Client: The target is translation initiation factor 1A, which helps ribosomes begin protein synthesis, and the binder is a nanobody, numbered sequentially along its chain.

Target sequence: MSSKKELEKEEQKKQEEIRRAKLPRKENLELFGVVLQLFGGDQIKVSCEDGIERMCRIPGKIKKRVWIRERDIVIVRLWDFQPIKADIIWRYTGVQAEHLKKKGFLNKLPL

Starting nanobody: QVQLQESGGGLVQAGGSLRLSCAASGNIRYFNLMGWYRQAPGKEREFVAAIYRDGDAYYADSVKGRFTISRDNAKNTVYLQMNSLKPEDTAVYYCASGGRLYWGQGTQVTVSS

The two are predicted to dock like this:
């Protein structure tokens, strides 16, 4: 009973996490990306779904909330006047990333 | 280096159709995501549509259902079929590649009422 109840609670938590997974909005210059490498100074190299690797920064709001690691799936927002650069605006959890991959949203990334 | 050449703009009556073309040449690394933007006088350039090399397409809400983006990868050419045109679609239309790294010169589309 408690083991079955614990499994049901865990599955319910996964479903809530998946429901919260946001998608990039192309009209806002947002793309999926995969983190390739972290550099000093809050600089992160990201391989973006358009096939371009970009040096990205972590805005302070994101830096305070999450720890970003290699191979994390992210959303980046391209800079208006220098779109070879971008900001990381979202980091997916492992559960969210697996769901996105299963649904085919990450097919353009080199995973 | 990438070069983008738009064509197909012109004057059309409301309700009419136009087909824009964008021929791309240069470094094919920047052709994975290509798109169309437009700029009306006194306004900022706005997103219209984008298409990936595999054919996945995305549209601004204001043009969804009326405009269709497509591409011919063998020719590195992207098309925008514009149907049911409205006067508010009047703008200079720009082709872009590499996530807006490269732009064409623009082609004028004018929709008369």
């Amino acid at each position: 009973m408690s083991s079955k109840k614990e499994l049901e609670k865990e599955e319910q938590k996964k479903q809530e996490e998946i429901r919260r997974a946001k998608l990039p909005r192309k009209e806002n210059l947002e793309l999926f990306g995969v983190v390739l490498q972290l550099f000093g100074g809050d600089q992160i190299k990201v391989s973006c779904e358009d096939g371009i690797e970009r040096m990205c920064r972590i805005p302070g709001k994101i830096k305070k909330r999450v720890w970003i690691r290699e191979r994390d799936i992210v959303i980046v927002r391209l800079w208006d006047f220098q779109p070879i650069k971008a900001d990381i605006i979202w980091r997916y959890t492992g559960v969210q990333a697996e769901h996105l991959k299963k649904k085919g949203f990450l097919n353009k990334l080199p995973l | 280096q990438v070069q983008l050449q738009e064509s197909g703009g012109g004057l059309v009556q409301a309700g009419g159709s136009l087909r824009l073309s964008c021929a791309a040449s240069g470094n094919i690394r920047y052709f994975n995501l290509m798109g169309w933007y437009r700029q009306a006088p006194g306004k900022e350039r706005e997103f219209v549509a984008a298409i990936y090399r595999d054919g996945d397409a995305y549209y601004a809400d204001s043009v969804k259902g009326r405009f269709t983006i497509s591409r011919d990868n063998a020719k590195n050419t992207v098309y925008l079929q514009m149907n049911s045109l409205k006067p508010e679609d009047t703008a200079v239309y720009y082709c872009a590649s590499g996530g807006r790294l490269y732009w064409g010169q623009g082609t004028q589309v004018t929709v008369s009422s």

What is the site like?

Consultant: It combines strands bearing L31, I52, R54 and L78 with loops bearing K26, L29, E49, D50, P83 and K108, so greasy side chains lie among charged ones. All structures and binding effects here are computed predictions, not measurements.

Client: Each round starts from the best design so far, the parent sequence. Does the CDR1 substitution Y30M undermine its binding?

Consultant: Yes, it is predicted to. The binder's Y30 rests against target I52, whereas the methionine variant has no reliable placement. A flexible chain may be a poor replacement for a broad ring there.

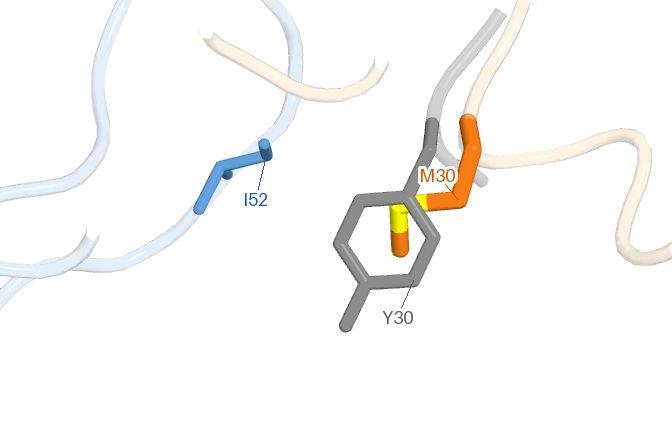
Y30M near target I52, with the old side chain gray, the new one orange and target residues blue. In every panel, a dashed line is a polar contact in that particular model; the text follows the consensus of the predictions, so the two can differ.

Client: In what direction, if any, would N32T, L33M and G98L move binding?

Consultant: Downward, in the prediction. Binder N32 and L33 both lie against target D50, with N32 hydrogen-bonding to its backbone, while G98 in CDR3 only grazes the target. The variant's pose is uncertain, and no single substitution can be blamed.

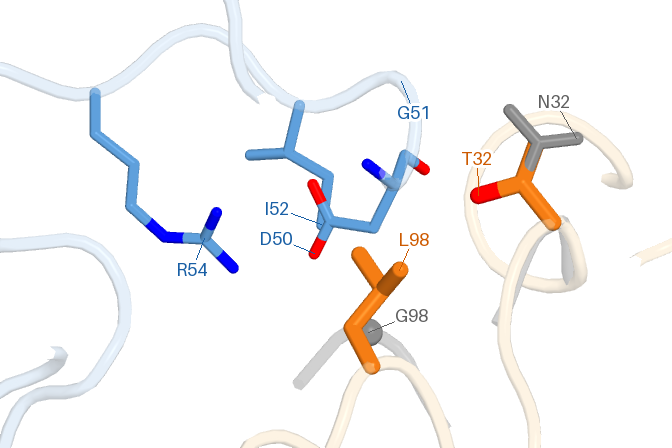
G98L and N32T overlaid on the parent pose, by target D50, G51, I52 and R54.

Client: Is G99Y a gain or a loss?

Consultant: Seemingly neither; predicted binding is about the same. The binder's glycine hardly reaches the target, while tyrosine meets target K26, L29, L31 and L78 and hydrogen-bonds to the K26 backbone. A ring evidently fits, but the contacts don't explain why it brings no benefit.

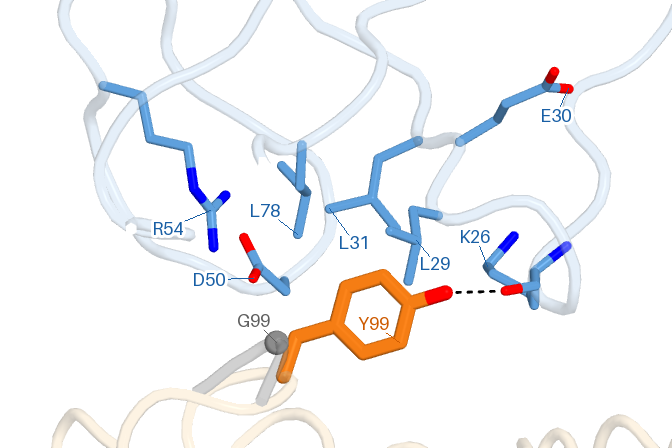
G99Y among target K26, L29, L31 and L78.

Client: Determine whether binding rises after R29Y.

Consultant: Yes, predicted binding rises. The CDR1 arginine only brushes target D50 and G51. Tyrosine settles against target I52 and hydrogen-bonds to the E53 backbone, which probably outweighs binder L101 losing touch with target I84. R29Y joins the parent sequence.

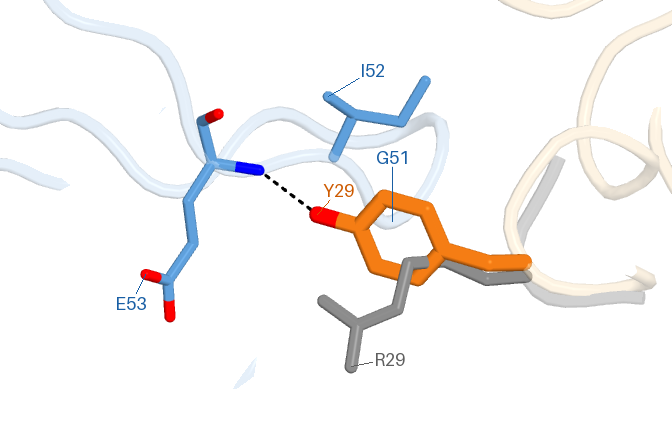
R29Y beside target G51, I52 and E53.

Client: Is L101G bad news for binding?

Consultant: Yes, very bad news in the model. Binder L101 leans on target P83, and with glycine no dependable pose emerges. Removing the side chain probably sacrifices hydrophobic contact and may also loosen CDR3.

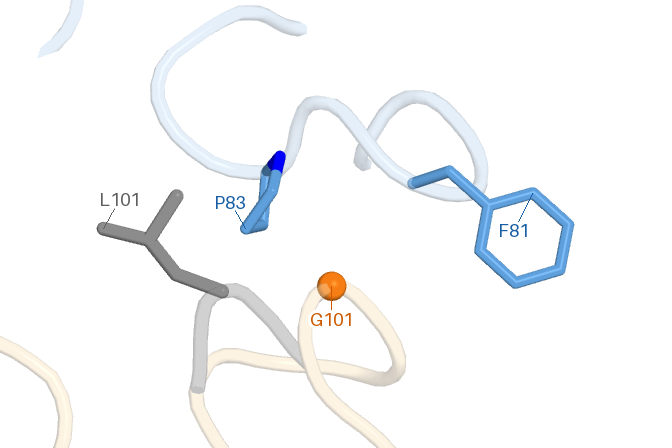
L101G near target F81 and P83.

Client: Are D56T, Y58F and R100Y likely to make the binder stickier?

Consultant: No, it is expected to be far less sticky. In the parent, binder D56 forms a salt bridge with target K108, Y58 touches target K26, and R100 lies against target L29 while pairing with D80. The variant gives up both charges and a hydroxyl, but its placement is too uncertain to show which matters.

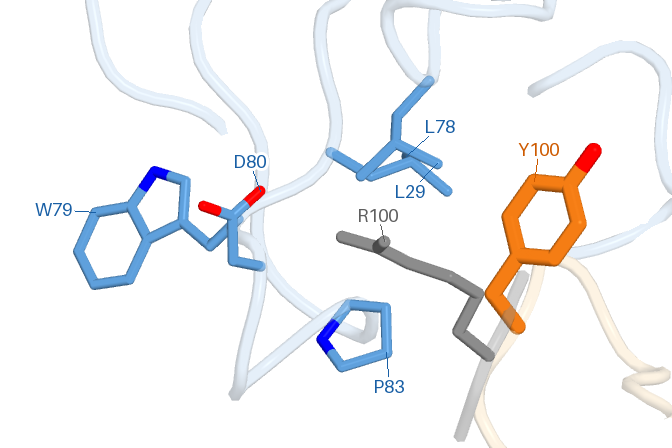
R100Y by target L29, L78, W79, D80 and P83.

Client: Do Y52K and R100H undermine what the parent does well?

Consultant: Yes, severely, as predicted. Binder Y52 in CDR2 nestles among target K26, E49, D50 and K108, hydrogen-bonding to E49. A lysine could be repelled by the two target lysines, and histidine may not sustain binder R100's bridge to target D80. Without a trustworthy pose, both explanations are tentative.

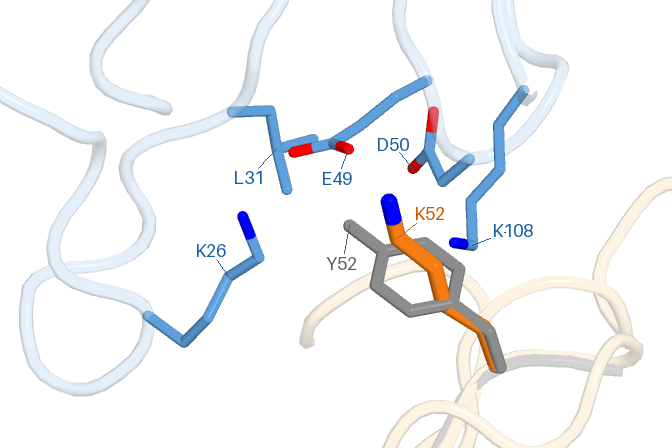
Y52K overlaid on the parent pose, among target K26, E49, D50 and K108.

Client: Which way, if either, do D54E and D56E move binding?

Consultant: Downward, by the calculation. Both binder aspartates form salt bridges with target K108. E56 keeps its bridge, but E54 scarcely reaches the lysine. Since the charges are unchanged, side-chain length seems to matter.

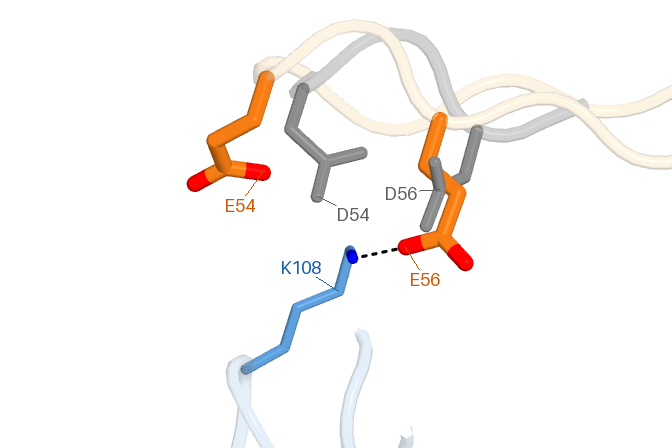
D54E and D56E beside target K108.

Client: Do G98Y and G99R amount to a gain or a loss?

Consultant: Seemingly a large loss, with no convincing predicted pose. Both binder glycines skim target D50 and R54. Position 99 has already accepted a ring, so bulk at 98 or positive charge near target R54 are plausible causes.

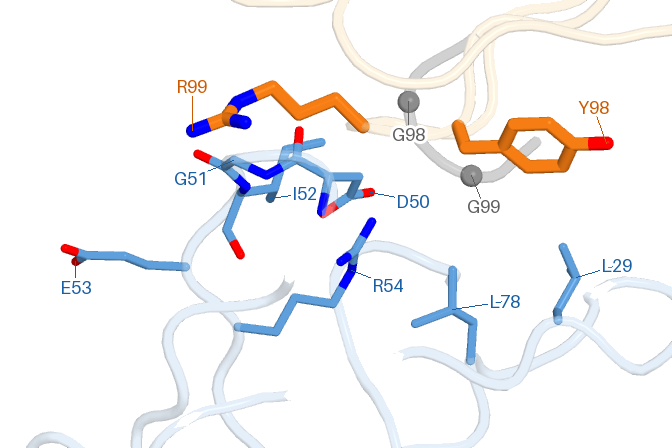
G98Y and G99R overlaid on the parent pose, near target D50, I52, R54 and L78.

Client: Does binding rise after N32H?

Consultant: No, predicted binding falls sharply. The binder's asparagine hydrogen-bonds to the backbone of target D50, and the histidine variant cannot be placed with confidence. As this is a lone substitution, it suggests that asparagine's size and hydrogen-bonding geometry suit the spot.

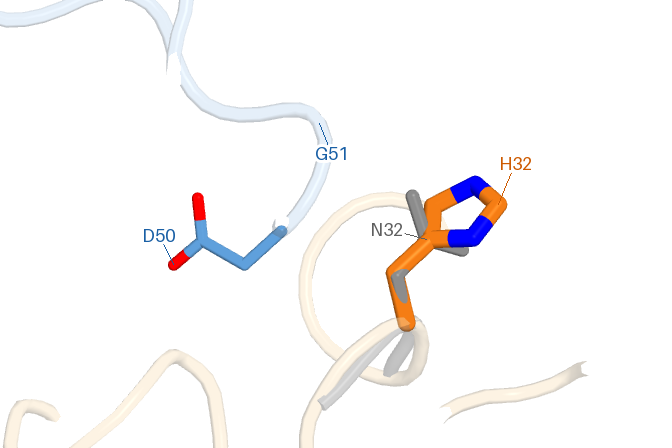
N32H overlaid on the parent pose, beside target D50 and G51.

Client: Are Y52F, R100Y and L101I bad news for binding?

Consultant: No, they are predicted to be very good news. Binder F52 stays against target K26, E49 and K108, though the E49 hydrogen bond and D50 contact go. Binder Y100 keeps target L29 and trades the D80 salt bridge for contact with P83. Binder I101 touches target I84 as well as P83, and the G98 backbone gains a hydrogen bond to target R54.

Better hydrophobic packing may be responsible, but the credit is shared, and R100Y also appeared in an earlier losing combination. All three substitutions carry forward.

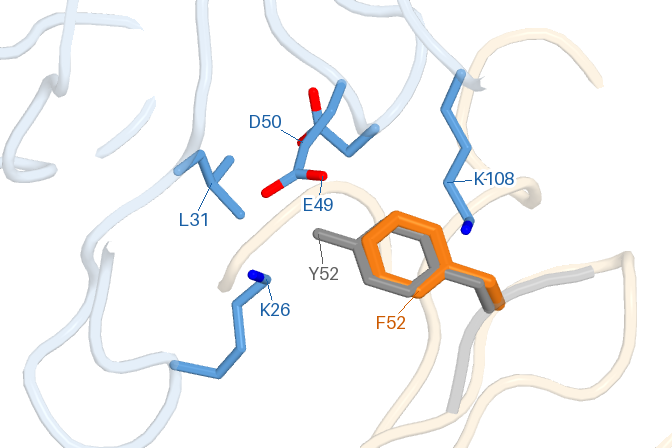
Y52F among target K26, L31, E49, D50 and K108.

Client: Would D54E, G99A and Y100P make the binder stickier?

Consultant: No, likely far less sticky, and the modelled pose is unreliable. Proline removes the binder ring lying on target L29 and P83, glutamate may again weaken the link to target K108, and alanine replaces a glycine that makes little contact. Their effects cannot be separated.

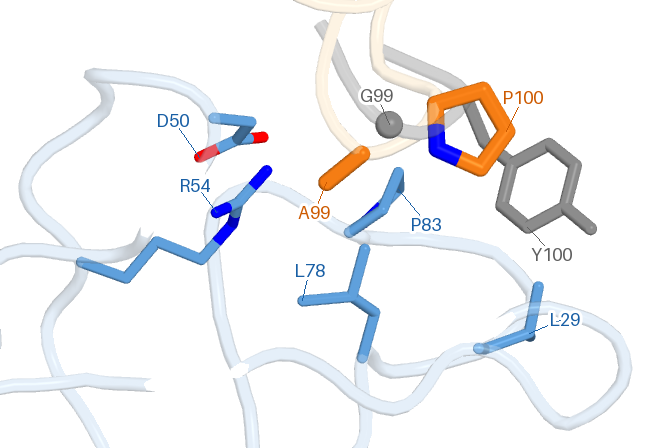
G99A and Y100P overlaid on the parent pose, near target L29, R54, L78 and P83.

Client: Do L33H, D54S and Y100R undermine the parent's binding?

Consultant: Yes, badly, according to the prediction. They alter the binder's leucine against target D50, its acid paired with K108, and its ring on L29 and P83. No clear pose results. Arginine at 100 served earlier parents, so its return need not be the cause.

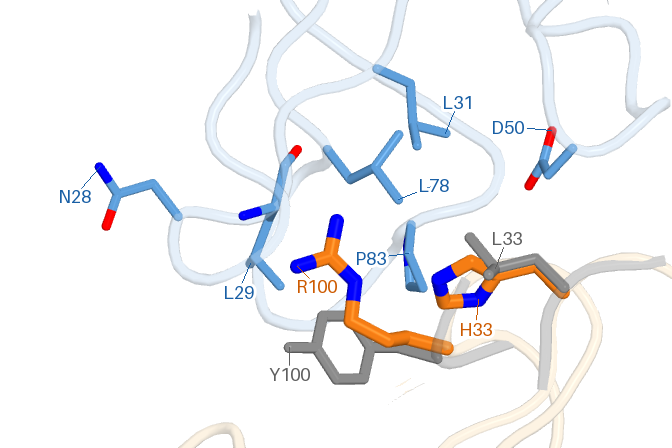
Y100R and L33H overlaid on the parent pose, near target L29, D50 and P83.

Client: In what direction would Y29W and N32I move binding?

Consultant: Steeply downward in the model, leaving the placement unresolved. Tryptophan enlarges the binder ring that meets target I52 and the E53 backbone. Isoleucine's side chain cannot reproduce binder N32's hydrogen bond to target D50, a reasonable suspect given N32H.

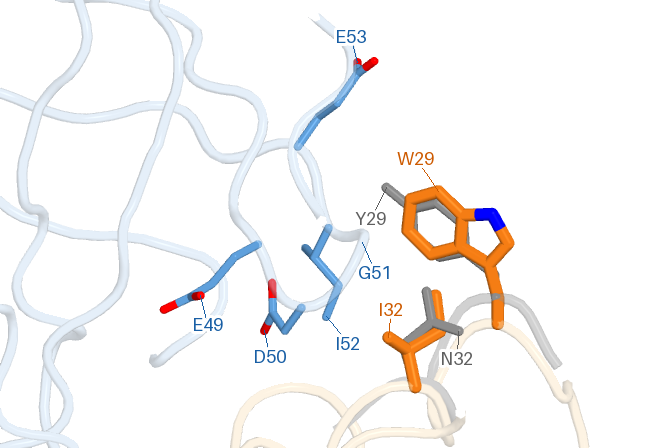
Y29W and N32I near target D50, I52 and E53.

Client: Is the variant with Y30W, Y58N and G99N a gain or a loss?

Consultant: A large predicted loss, without a credible pose. It enlarges the binder ring on target I52, removes the one on K26, and puts a polar group near L78, where glycine hardly touched. Any of these could contribute.

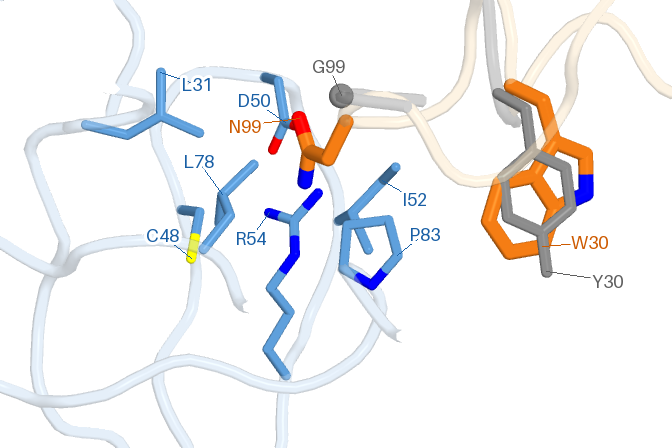
G99N and Y30W overlaid on the parent pose, near target L31, I52, R54 and L78.

Client: Determine whether binding rises with Y30N and D54L.

Consultant: No, it is computed to fall a long way. The binder gives up both its Y30 ring against target I52 and its D54 charge facing K108. The new arrangement is uncertain, so the blame cannot be divided.

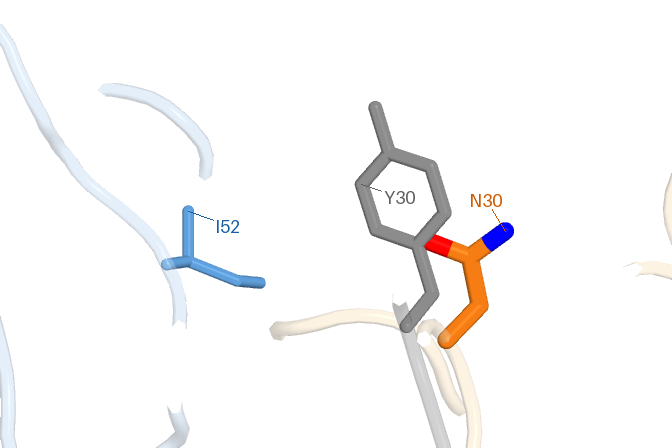
Y30N beside target I52.

Client: Is D54I bad news for binding?

Consultant: Yes, the prediction is plainly worse. Isoleucine still touches target K108, and binder F52 gains contact with target D50, but the salt bridge from position 54 is gone. Together with the glutamate results, this suggests that a short acidic side chain fits best.

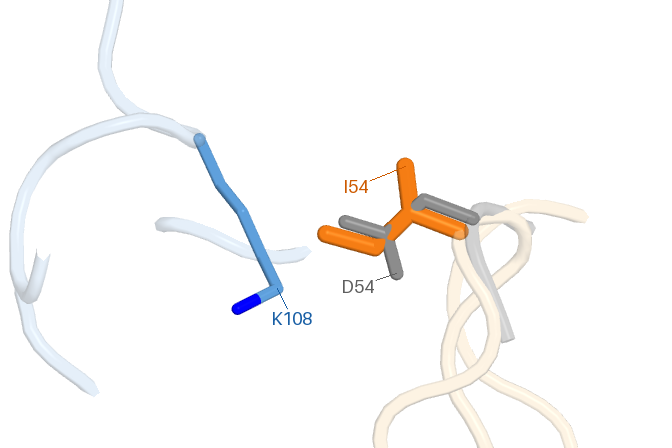
D54I beside target K108.

Client: Are N32T and G98P likely to make the binder stickier?

Consultant: No, the expectation is far less sticky, with no settled pose. Threonine may not reach the target D50 backbone as binder N32 does. Proline could distort CDR3, whose backbone at G98 hydrogen-bonds to target R54.

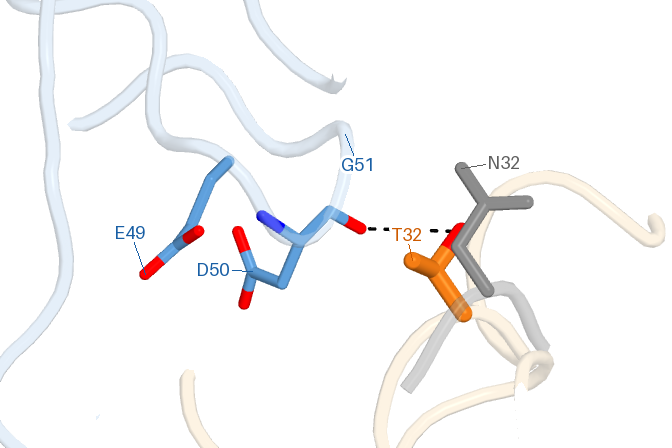
N32T near target E49, D50 and G51.

Client: Do Y29K and G99F undermine what the parent does well?

Consultant: No, they are predicted to build on it, and both are kept. Binder K29 only grazes target D50, giving up tyrosine's contacts with I52 and E53, and binder G98 loses its bond to target R54. However, binder F99 reaches target K26, L29, L31 and L78. In the framework, R45 gains a hydrogen bond to the target D80 backbone, F47 meets target K26, and A60 meets target E27.

Covering the leucine patch may explain the gain, but neither substitution is tested alone, and tyrosine at 99 was neutral in an earlier parent.

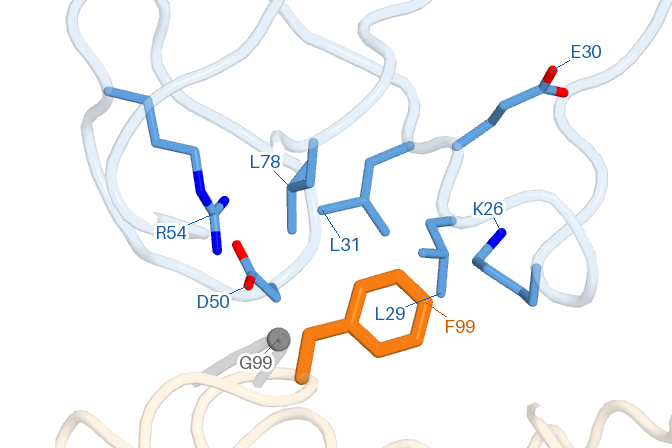
G99F among target K26, L29, L31 and L78.

Client: Which design comes out best overall?

Consultant: That last variant, which has a confidently modelled interface and is predicted to bind far better than the start. Its net substitutions are R29K, Y52F, G99F, R100Y and L101I.

Final nanobody: QVQLQESGGGLVQAGGSLRLSCAASGNIKYFNLMGWYRQAPGKEREFVAAIFRDGDAYYADSVKGRFTISRDNAKNTVYLQMNSLKPEDTAVYYCASGFYIYWGQGTQVTVSS

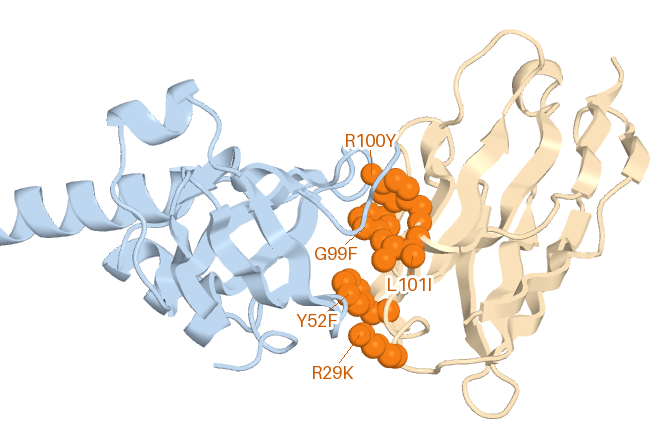
The final complex, with the target pale blue, the binder pale orange and side chains differing from the start as orange spheres.

Client: So what does this target want from a binder?

Consultant: The predictions favor a hydrophobic CDR3, with rings at 99 and 100 and a branched side chain at 101, together covering target L29, L31, I52, L78, P83 and I84. In the final model, binder Y100 also hydrogen-bonds to the backbone of target L78 and W79.

In CDR1, they favor Y30 against target I52, with N32 and L33 at target D50, while position 29 is more accommodating. In CDR2, they favor aromatics at 52 and 58 beside target K26, and aspartates at 54 and 56 facing K108. The framework also contributes around target R25 to E27, where binder D61 pairs with R25 despite lying near the like-charged E27.

The clearest things to avoid, each predicted to weaken binding on its own, are methionine at binder position 30, histidine at 32, isoleucine at 54 and glycine at 101. Lengthening both CDR2 aspartates is also disfavored. Replacing G98 or putting lysine at binder position 52 looks risky, though that evidence comes only from combined substitutions.